The starting design is a 70-residue minibinder, two helices joined by a loop, set against a bacterial MacB-like periplasmic core domain-containing protein. All structures and outcomes here come from computational prediction, so real binding may differ.

Target sequence: MTFLPEEDQEFLDSNGIPHELLTEDDGNAKRRGVLFTGFALTGNLRMQQNGSLAVPETCDVLVLIPDGYATTKLDSFYTSLHLKRPDGSDPQNATVTQTLFGKAWQFWSRHLDANDWRVGVDGLRTYLSYVRGELRGA

Starting binder sequence: MSLEELEKRLKRVAKYYRFIKWQYEMLKEDPGESEDAREAFERIKKRYEKAKKKYMKAYEAYMEEKRKSQ

The predicted pose of the binder on its target:
């Protein structure tokens, strides 16, 4: 049983997008997320590898699904690699690592204005496009 | 290869082709100008072309066997 709105699940399935629905409960709160594997990168970012910086081709992307979605906006995303600018510095608002679903993630703190989230229009289709834009512009 | 096996292969290959096509189309609109960006785009373009060929071959194999089995 998916916890995603039908439109989101249909979008993911029709485009063959690999994904995993994740849940965890730490005793105080339940979290729901969608893991997207093999998200293509555009060559602008680096990762630390064996004492030097390498150019990763893909990474995994995690999106947390808040209570009240899709009325409640999607707000932040996470990457499976700690991505860096070519000079080795961290992208703006992406310096923090968080443990979610038993794994460490780079937290990309990207806050949409509440007025920019269009209920009935926006969903994972538009949010994944937003994630790509943020990764590309970093 | 049986018709059932060919159909399962076609479905798997078609799913991957749709995914790589979605990624390729998204990146094609603005691939970037740096050498690293050009290399990244060329890699995804090659993956797309390979996935497309694989899909076309799987489709042809399935349709050939389906015609024989009917």
């Amino acid at each position: 049983m998916t916890f995603l709105p039908e439109e989101d699940q249909e979008f993911l399935d029709s485009n063959g997008i690999p994904h995993e629905l994740l849940t965890e409960d730490d005793g105080n709160a339940k979290r729901r997320g969608v893991l997207f594997t093999g998200f293509a990168l555009t060559g602008n970012l680096r990762m630390q590898q064996n004492g030097s910086l390498a150019v990763p081709e893909t990474c995994d992307v995690l999106v947390l699904i808040p209570d009240g979605y899709a009325t409640t906006k999607l707000d932040s995303f996470y990457t499976s690699l700690h991505l860096k600018r070519p000079d080795g510095s961290d992208p703006q608002n992406a310096t923090v690592t968080q443990t979610l679903f038993g794994k460490a993630w780079q937290f990309w703190s990207r806050h949409l204005d509440a007025n920019d989230w269009r209920v009935g229009v926006d969903g994972l289709r538009t949010y994944l496009s937003y994630v790509r834009g943020e990764l590309r512009g970093a | 290869m049986s018709l059932e096996e060919l159909e399962k292969r076609l479905k798997r290959v078609a799913k991957y082709y749709r995914f790589i096509k979605w990624q390729y189309e998204m990146l094609k609109e603005d691939p970037g100008e740096s050498e690293d960006a050009r290399e990244a785009f060329e890699r995804i373009k090659k993956r797309y072309e390979k996935a497309k060929k694989k899909y076309m071959k799987a489709y042809e194999a399935y349709m050939e066997e389906k015609r024989k089995s009917q």

On the binder's first helix, Lys15, Arg18 and Phe19 lie along the target's stretch from Ser14 to Pro18, and Trp22 rests against the target's Phe11, Asn15, Ile17 and Leu128. Binder Gln23 hydrogen-bonds to the backbone of target Ala40, while binder Met26 and Leu27 lean on target Arg132. In the binder's loop, Asp30 forms a salt bridge with target Arg136. On its second helix, Asp36 pairs with target Arg46, Ala40 sits against target Thr42, and Arg43 pairs with target Glu57.

Each variant makes replacements in the binder and is compared with the incumbent, the best design up to that point.

## Positions 32 and 36

Q: What happens if we change glycine 32 to aspartate in the loop, and aspartate 36 to tyrosine on the second helix?

A: The variant comes out far behind in the prediction. Gly32 only grazes target Arg136, whereas Asp36 lies against target Gly43 and pairs with Arg46. Tyrosine cannot supply that negative charge, a plausible cost, but the variant has no reliable placement on the target and we cannot divide the blame. The starting design stays.

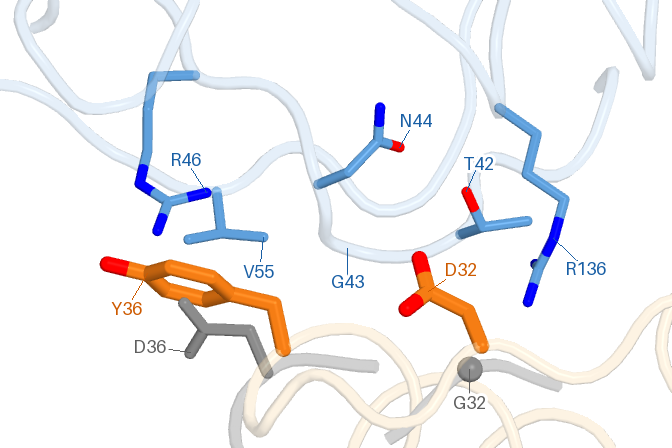
Glycine 32 to aspartate and aspartate 36 to tyrosine, overlaid on the earlier pose, with old side chains gray, new ones orange, and target residues including Gly43, Arg46 and Arg136 blue. Dashes in these pictures mark polar contacts in a single prediction; only those that persist from model to model count as bonds in the text.

## Position 31

Q: Does changing proline 31 to glycine, in the loop, make a difference?

A: The prediction is essentially level. Proline just brushes target Arg136, and glycine makes no lasting contact. Neither that touch nor proline's stiffness seems to matter much, and the incumbent keeps Pro31.

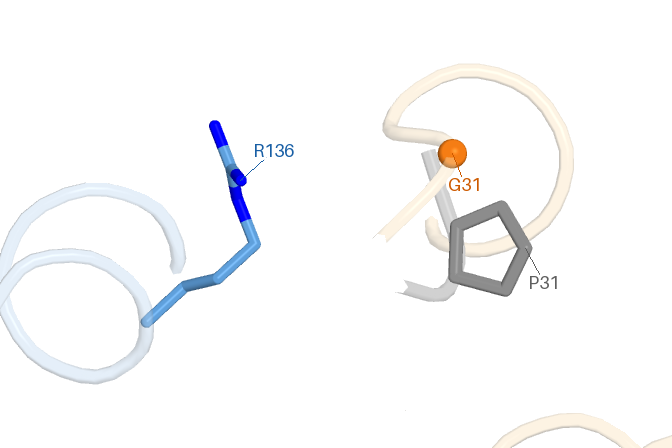
Proline 31 to glycine, with target Arg136.

## Positions 27 and 59

Q: How about leucine 27 to alanine on the first helix, together with tyrosine 59 to arginine on the second?

A: The modelled interaction gets stronger. Leucine rests on target Arg132, while the smaller alanine only skims Arg132 and Thr42. Position 59 stays clear of the target in both forms, and binder Asp36 shifts from target Gly43 to Asn44. A smaller side chain may let the binder settle differently, though neither replacement can claim the gain alone. Both enter the new incumbent.

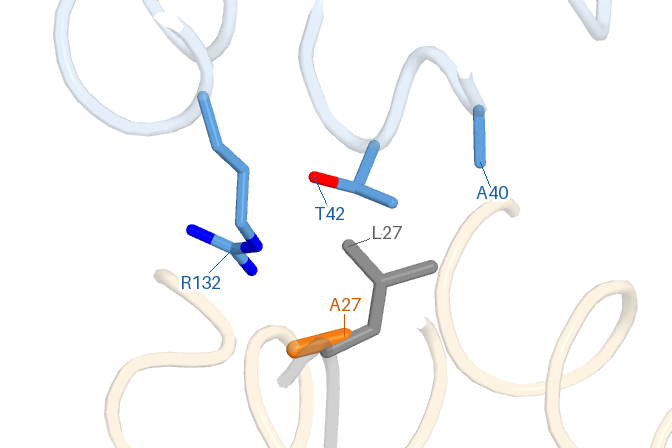
Leucine 27 to alanine, with target Ala40, Thr42 and Arg132.

## Position 67

Q: What follows from arginine 67 to lysine, near the end of the second helix?

A: The modelled interaction is about the same. Neither residue has a persistent contact with the target, and the positive charge is preserved, so little changes. Arg67 remains.

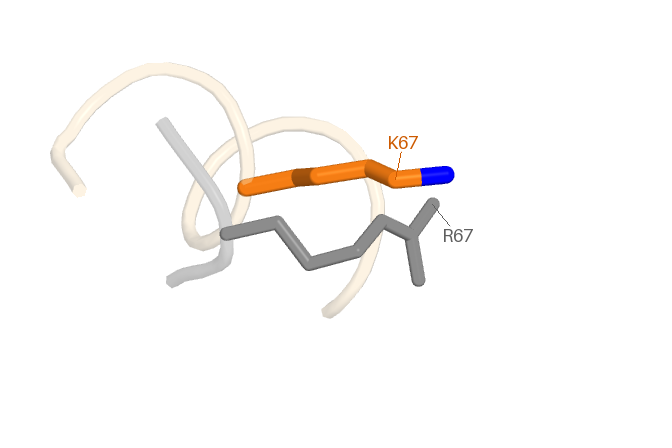
Arginine 67 to lysine, with no target residue near enough to draw.

## Position 40

Q: And if we change the binder's alanine 40 to aspartate, on the second helix?

A: The modelled interaction gets much weaker. Alanine fits its methyl group against target Thr42, but with aspartate the binder finds no dependable pose. The likely reason is that a larger, charged group would crowd this spot and have to shed water without a compensating partner. We keep alanine.

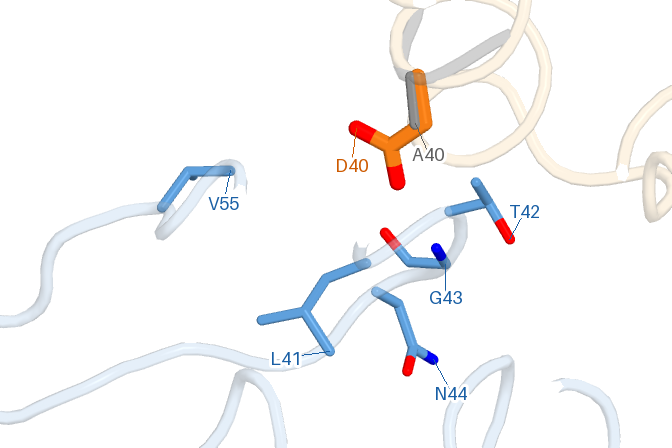
Binder alanine 40 to aspartate, overlaid on the earlier pose, with target Leu41, Thr42, Gly43, Asn44 and Val55.

## Position 15

Q: On the first helix, what does lysine 15 to methionine do?

A: This variant comes out behind in the prediction. Lysine lies against target Gly16, which methionine hardly reaches. Both are long and flexible, but methionine has no charged tip, so the loss may reflect looser packing or the missing charge. Lysine stays.

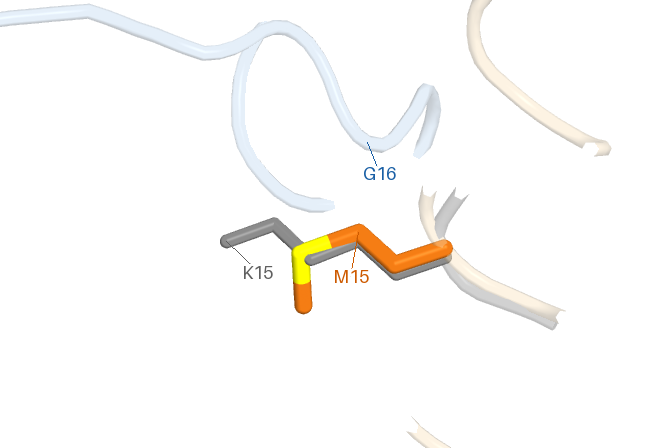
Lysine 15 to methionine, with target Gly16.

## Position 22

Q: What do we get from tryptophan 22 to serine, also on the first helix?

A: We get a far weaker modelled interaction. Tryptophan's broad ring covers the largely hydrophobic patch of target Phe11, Asn15, Ile17 and Leu128, and the serine variant cannot be placed with confidence. A small polar side chain would leave that patch uncovered, which suggests that Trp22 is an anchor. It is retained.

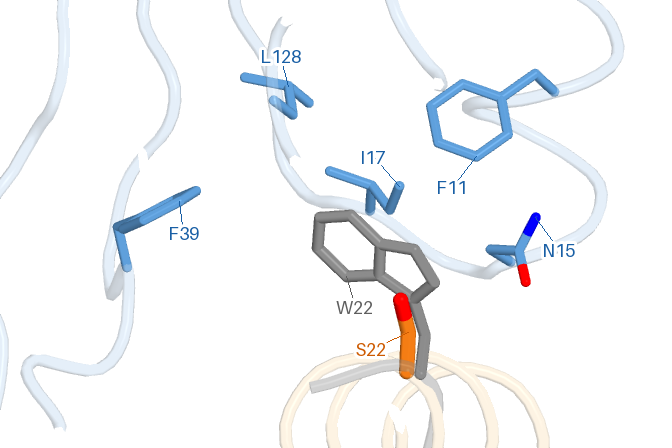
Tryptophan 22 to serine, overlaid on the earlier pose, with target Phe11, Asn15, Ile17, Phe39 and Leu128.

## Position 15 again

Q: How does lysine 15 to tyrosine fare?

A: It falls far behind in the prediction. Where lysine rests on target Gly16, tyrosine leaves us without a trustworthy pose to inspect. Like methionine it removes the charge, and its rigid ring may also be harder to accommodate. The incumbent keeps lysine, apparently suited here by being both flexible and charged.

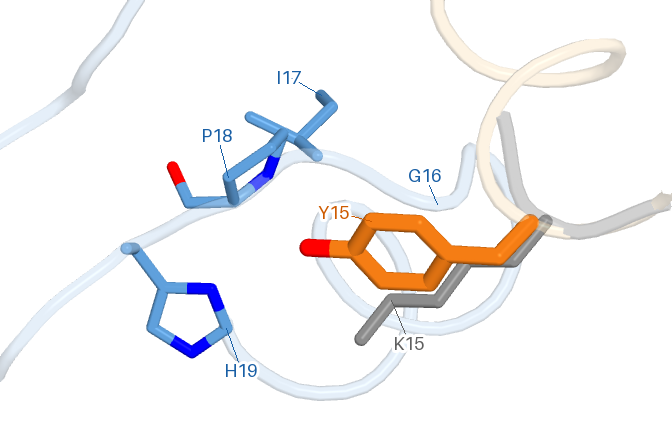
Lysine 15 to tyrosine, overlaid on the earlier pose, with target Gly16, Ile17, Pro18 and His19.

## Position 18

Q: One helical turn along, what about arginine 18 to isoleucine?

A: The modelled interaction weakens sharply. Arginine hydrogen-bonds to the backbone of target Ser14 and leans on Asn15, while the isoleucine variant has no convincing placement. Isoleucine cannot make that bond, and it branches at the beta carbon, putting bulk close to the helix backbone. This variant cannot tell us which matters, and Arg18 stays.

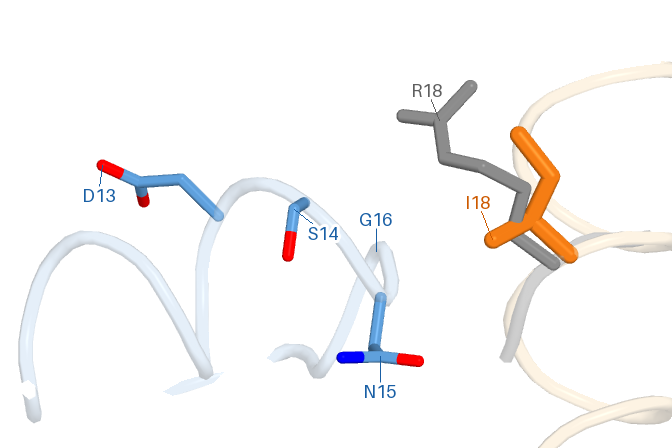
Arginine 18 to isoleucine, with target Asp13, Ser14, Asn15 and Gly16.

## Positions 18 and 19

Q: What if we pair arginine 18 to alanine with phenylalanine 19 to tryptophan?

A: In the prediction, the pair comes out well behind, by a large margin. Alanine loses the bond to target Ser14 and only grazes Asn15 and Gly16. Tryptophan keeps phenylalanine's contacts with target Ile17 and Pro18, adds Phe39, and hydrogen-bonds to the backbone of Thr37 and Gly38, but the backbone bond to Asn15 disappears.

The changes spread. Binder Asp36 and Arg43 gain hydrogen bonds to target Asn44 and Thr42, while binder Lys15 leaves target Gly16 and binder Asp30 loses its salt bridge to target Arg136. The binder seems to have shifted, and new hydrogen bonds do not guarantee a better design. Neither replacement is kept.

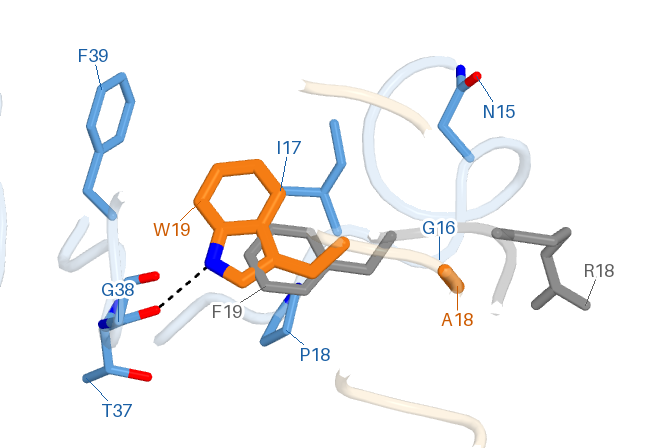
Arginine 18 to alanine and phenylalanine 19 to tryptophan, with target Asn15 through Pro18 and Thr37 through Phe39.

## Position 36

Q: On the second helix, what comes of aspartate 36 to lysine?

A: A much weaker modelled interaction results. Lysine still rests on target Asn44, as aspartate does, but the salt bridge to Arg46 is gone. Reversing the charge probably turns attraction into repulsion, and we keep aspartate.

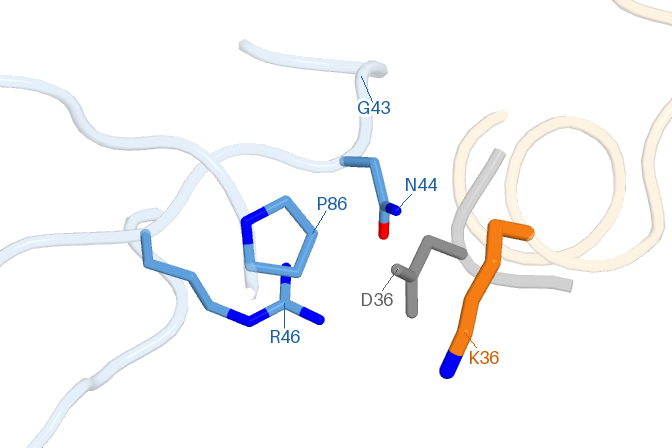
Aspartate 36 to lysine, with target Gly43, Asn44, Arg46 and Pro86.

## Position 27

Q: What is the effect of alanine 27 to tryptophan, at the end of the first helix?

A: The variant lands behind in the prediction. Alanine scarcely meets target Thr42 and Arg132, whereas tryptophan presses on both and on target Ala40 and Leu41. Binder Asp36 and Ile44 also gain packing, but binder Gln23 stops packing against target Ala40. The big ring may disturb its neighbours' fit, so that more contact brings no benefit. Alanine remains.

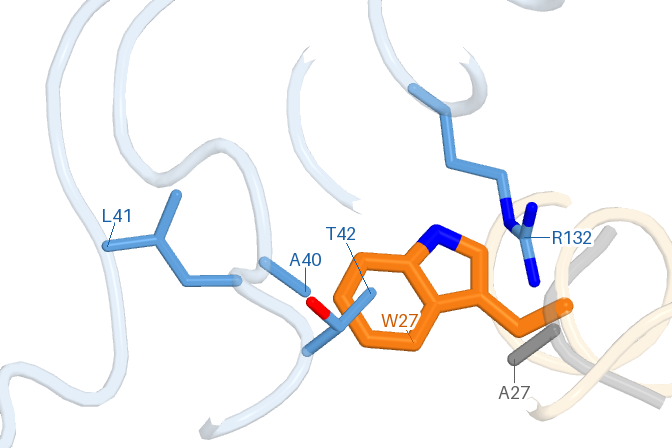
Alanine 27 to tryptophan, with target Ala40, Leu41, Thr42 and Arg132.

## Position 32

Q: What does glycine 32 to aspartate do by itself?

A: It comes out ahead in the prediction. Neither residue holds a steady contact with the target, but nearby binder Asp30 gains a salt bridge to target Arg132, while binder Met26 slips off target Ser129. The effect looks indirect: aspartate may restrain the loop, or add helpful negative charge near the target's arginines. Asp32 joins the incumbent.

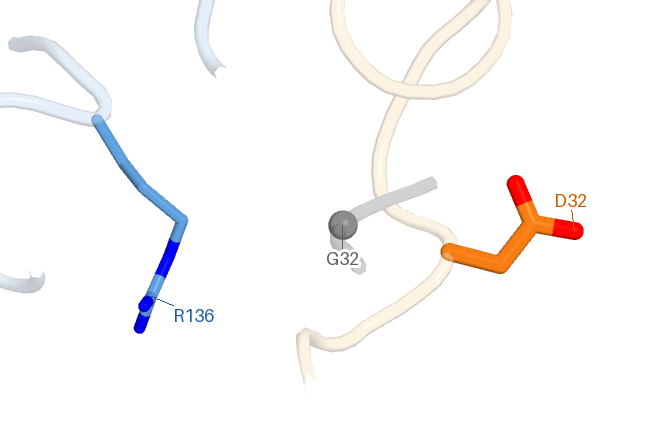
Glycine 32 to aspartate, with target Arg136.

## Position 36 again

Q: With Asp32 in place, how does aspartate 36 to tyrosine perform?

A: The modelled interaction gets weaker. Tyrosine keeps the contact with target Asn44 and adds Gly43, but forfeits the salt bridge to Arg46. Together with the lysine result, this points to negative charge as what the position needs. It also makes tyrosine the likelier culprit in our first variant, although the surrounding design has since changed. Asp36 stays.

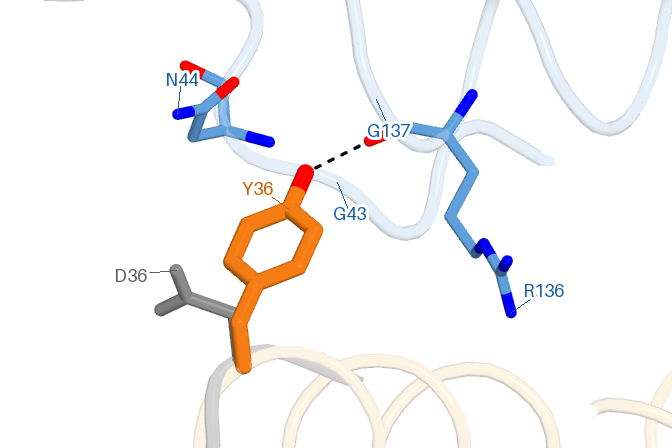
Aspartate 36 to tyrosine, with the old binder overlaid on the new pose and target Gly43, Asn44, Arg136 and Gly137 drawn.

## Positions 18 and 33

Q: Where do arginine 18 to threonine and, in the loop, glutamate 33 to tyrosine take us?

A: The pair comes out behind in the prediction. Threonine rests on target Asn15 but lacks arginine's bond to Ser14, and binder Trp22 loses touch with target Leu128. Position 33 only brushes target Arg136, before and after. Threonine's branching and the loop's lost negative charge are both possible causes, and the incumbent is unchanged.

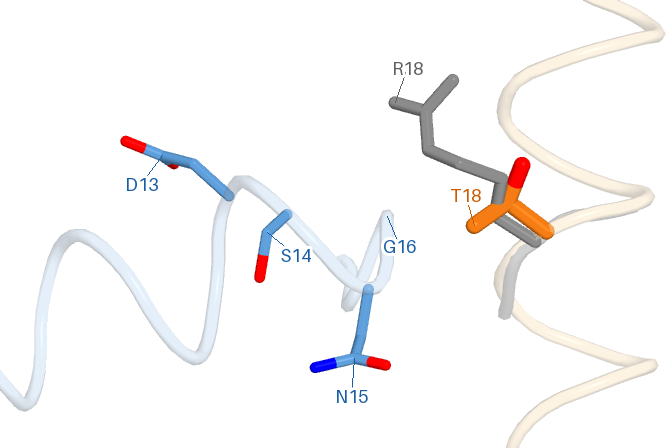
Arginine 18 to threonine, with target Asp13, Ser14, Asn15 and Gly16.

## Position 20

Q: What should we expect from isoleucine 20 to threonine, on the first helix?

A: This gives a stronger modelled interaction. Neither side chain has a lasting contact with the target, though binder Met26 regains target Ser129. A smaller, more polar residue might adjust how the helix sits, but the contacts offer no clear explanation. Thr20 is carried forward.

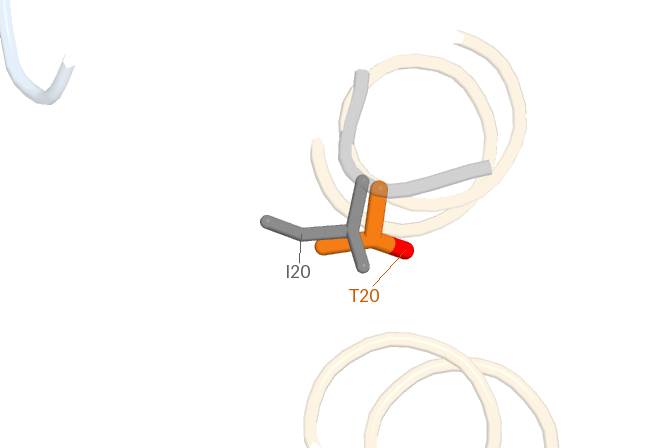
Isoleucine 20 to threonine, with no target residue close enough to show.

## Position 26

Q: Further along that helix, does methionine 26 to leucine matter?

A: The two designs are roughly even in the prediction. Methionine lies against target Ser129 and Arg132, and the shorter leucine keeps only Arg132. Hydrophobic packing along that arginine appears sufficient. With nothing gained, Met26 stays.

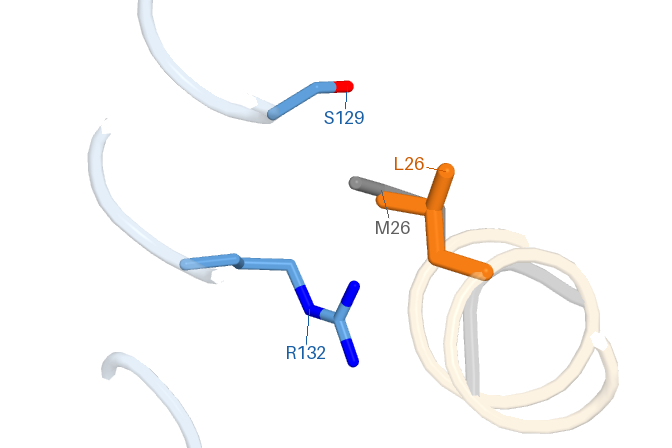
Methionine 26 to leucine, with target Ser129 and Arg132.

## Positions 18 and 44

Q: What happens with arginine 18 to alanine, alongside isoleucine 44 to leucine on the second helix?

A: The modelled interaction holds about steady, so neither is adopted. Alanine keeps contact with target Asn15 without the bond to Ser14, and leucine only skims target Ala40 and Thr42, which isoleucine packs against. Binder Glu33 gains a salt bridge to target Arg136, perhaps compensating, while binder Met26 loses target Ser129.

The Ser14 bond therefore looks dispensable, at least here. Branching may better explain the setbacks with isoleucine and threonine at position 18, and Trp19 becomes the likelier problem in the earlier alanine pair, though it is never tested alone.

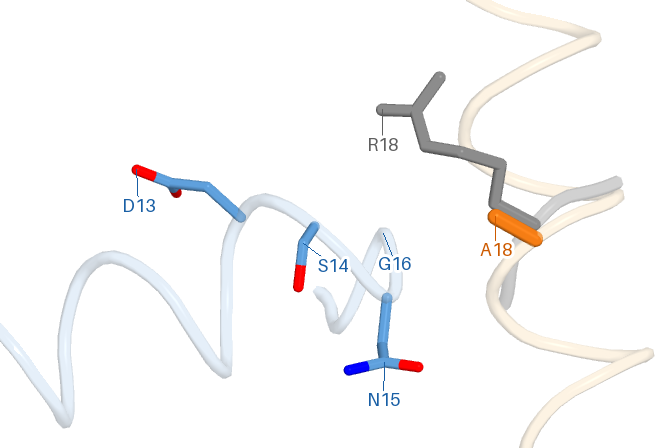
Arginine 18 to alanine, with target Asp13, Ser14, Asn15 and Gly16.

## What this target favors

The best design carries isoleucine 20 to threonine, leucine 27 to alanine, glycine 32 to aspartate and tyrosine 59 to arginine. It comes out far ahead of the start in the prediction, with a confidently modelled interface.

Final binder sequence: MSLEELEKRLKRVAKYYRFTKWQYEMAKEDPDESEDAREAFERIKKRYEKAKKKYMKAREAYMEEKRKSQ

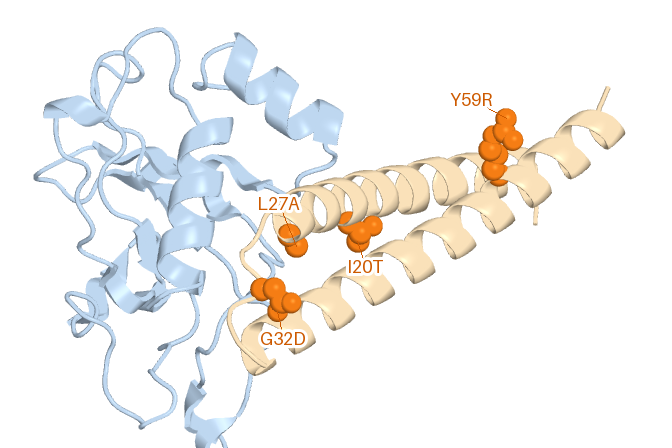
The whole final complex, with the target pale blue, the binder pale orange, and side chains that differ from the start as orange spheres.

On the binder's first helix, the predictions favor a large aromatic at 22 over target Phe11, Ile17 and Leu128, with flexible, charged Lys15, Arg18 and Phe19 along target Ser14 to Pro18. Binder Gln23 supplies a hydrogen bond to target Ala40, and either methionine or leucine at 26 serves against target Arg132. Small alanine at 27 and threonine at 20 belong to the preferred design, for less certain reasons.

They also favor acidic binder residues near the target's arginines: Asp30 pairing with Arg132 and Arg136, Asp32 helping indirectly, and Asp36 pairing with Arg46. On the second helix, small, uncharged Ala40 and hydrophobic Ile44 meet target Thr42, while binder Arg47 now provides the salt bridge to target Glu57, with Arg43 packed alongside.

The predictions argue against a small polar residue at 22, aspartate at 40, losing the negative charge at 36, and methionine or tyrosine at 15. They also discourage tryptophan at 27 and, more tentatively, tryptophan at 19 and beta-branched side chains at 18.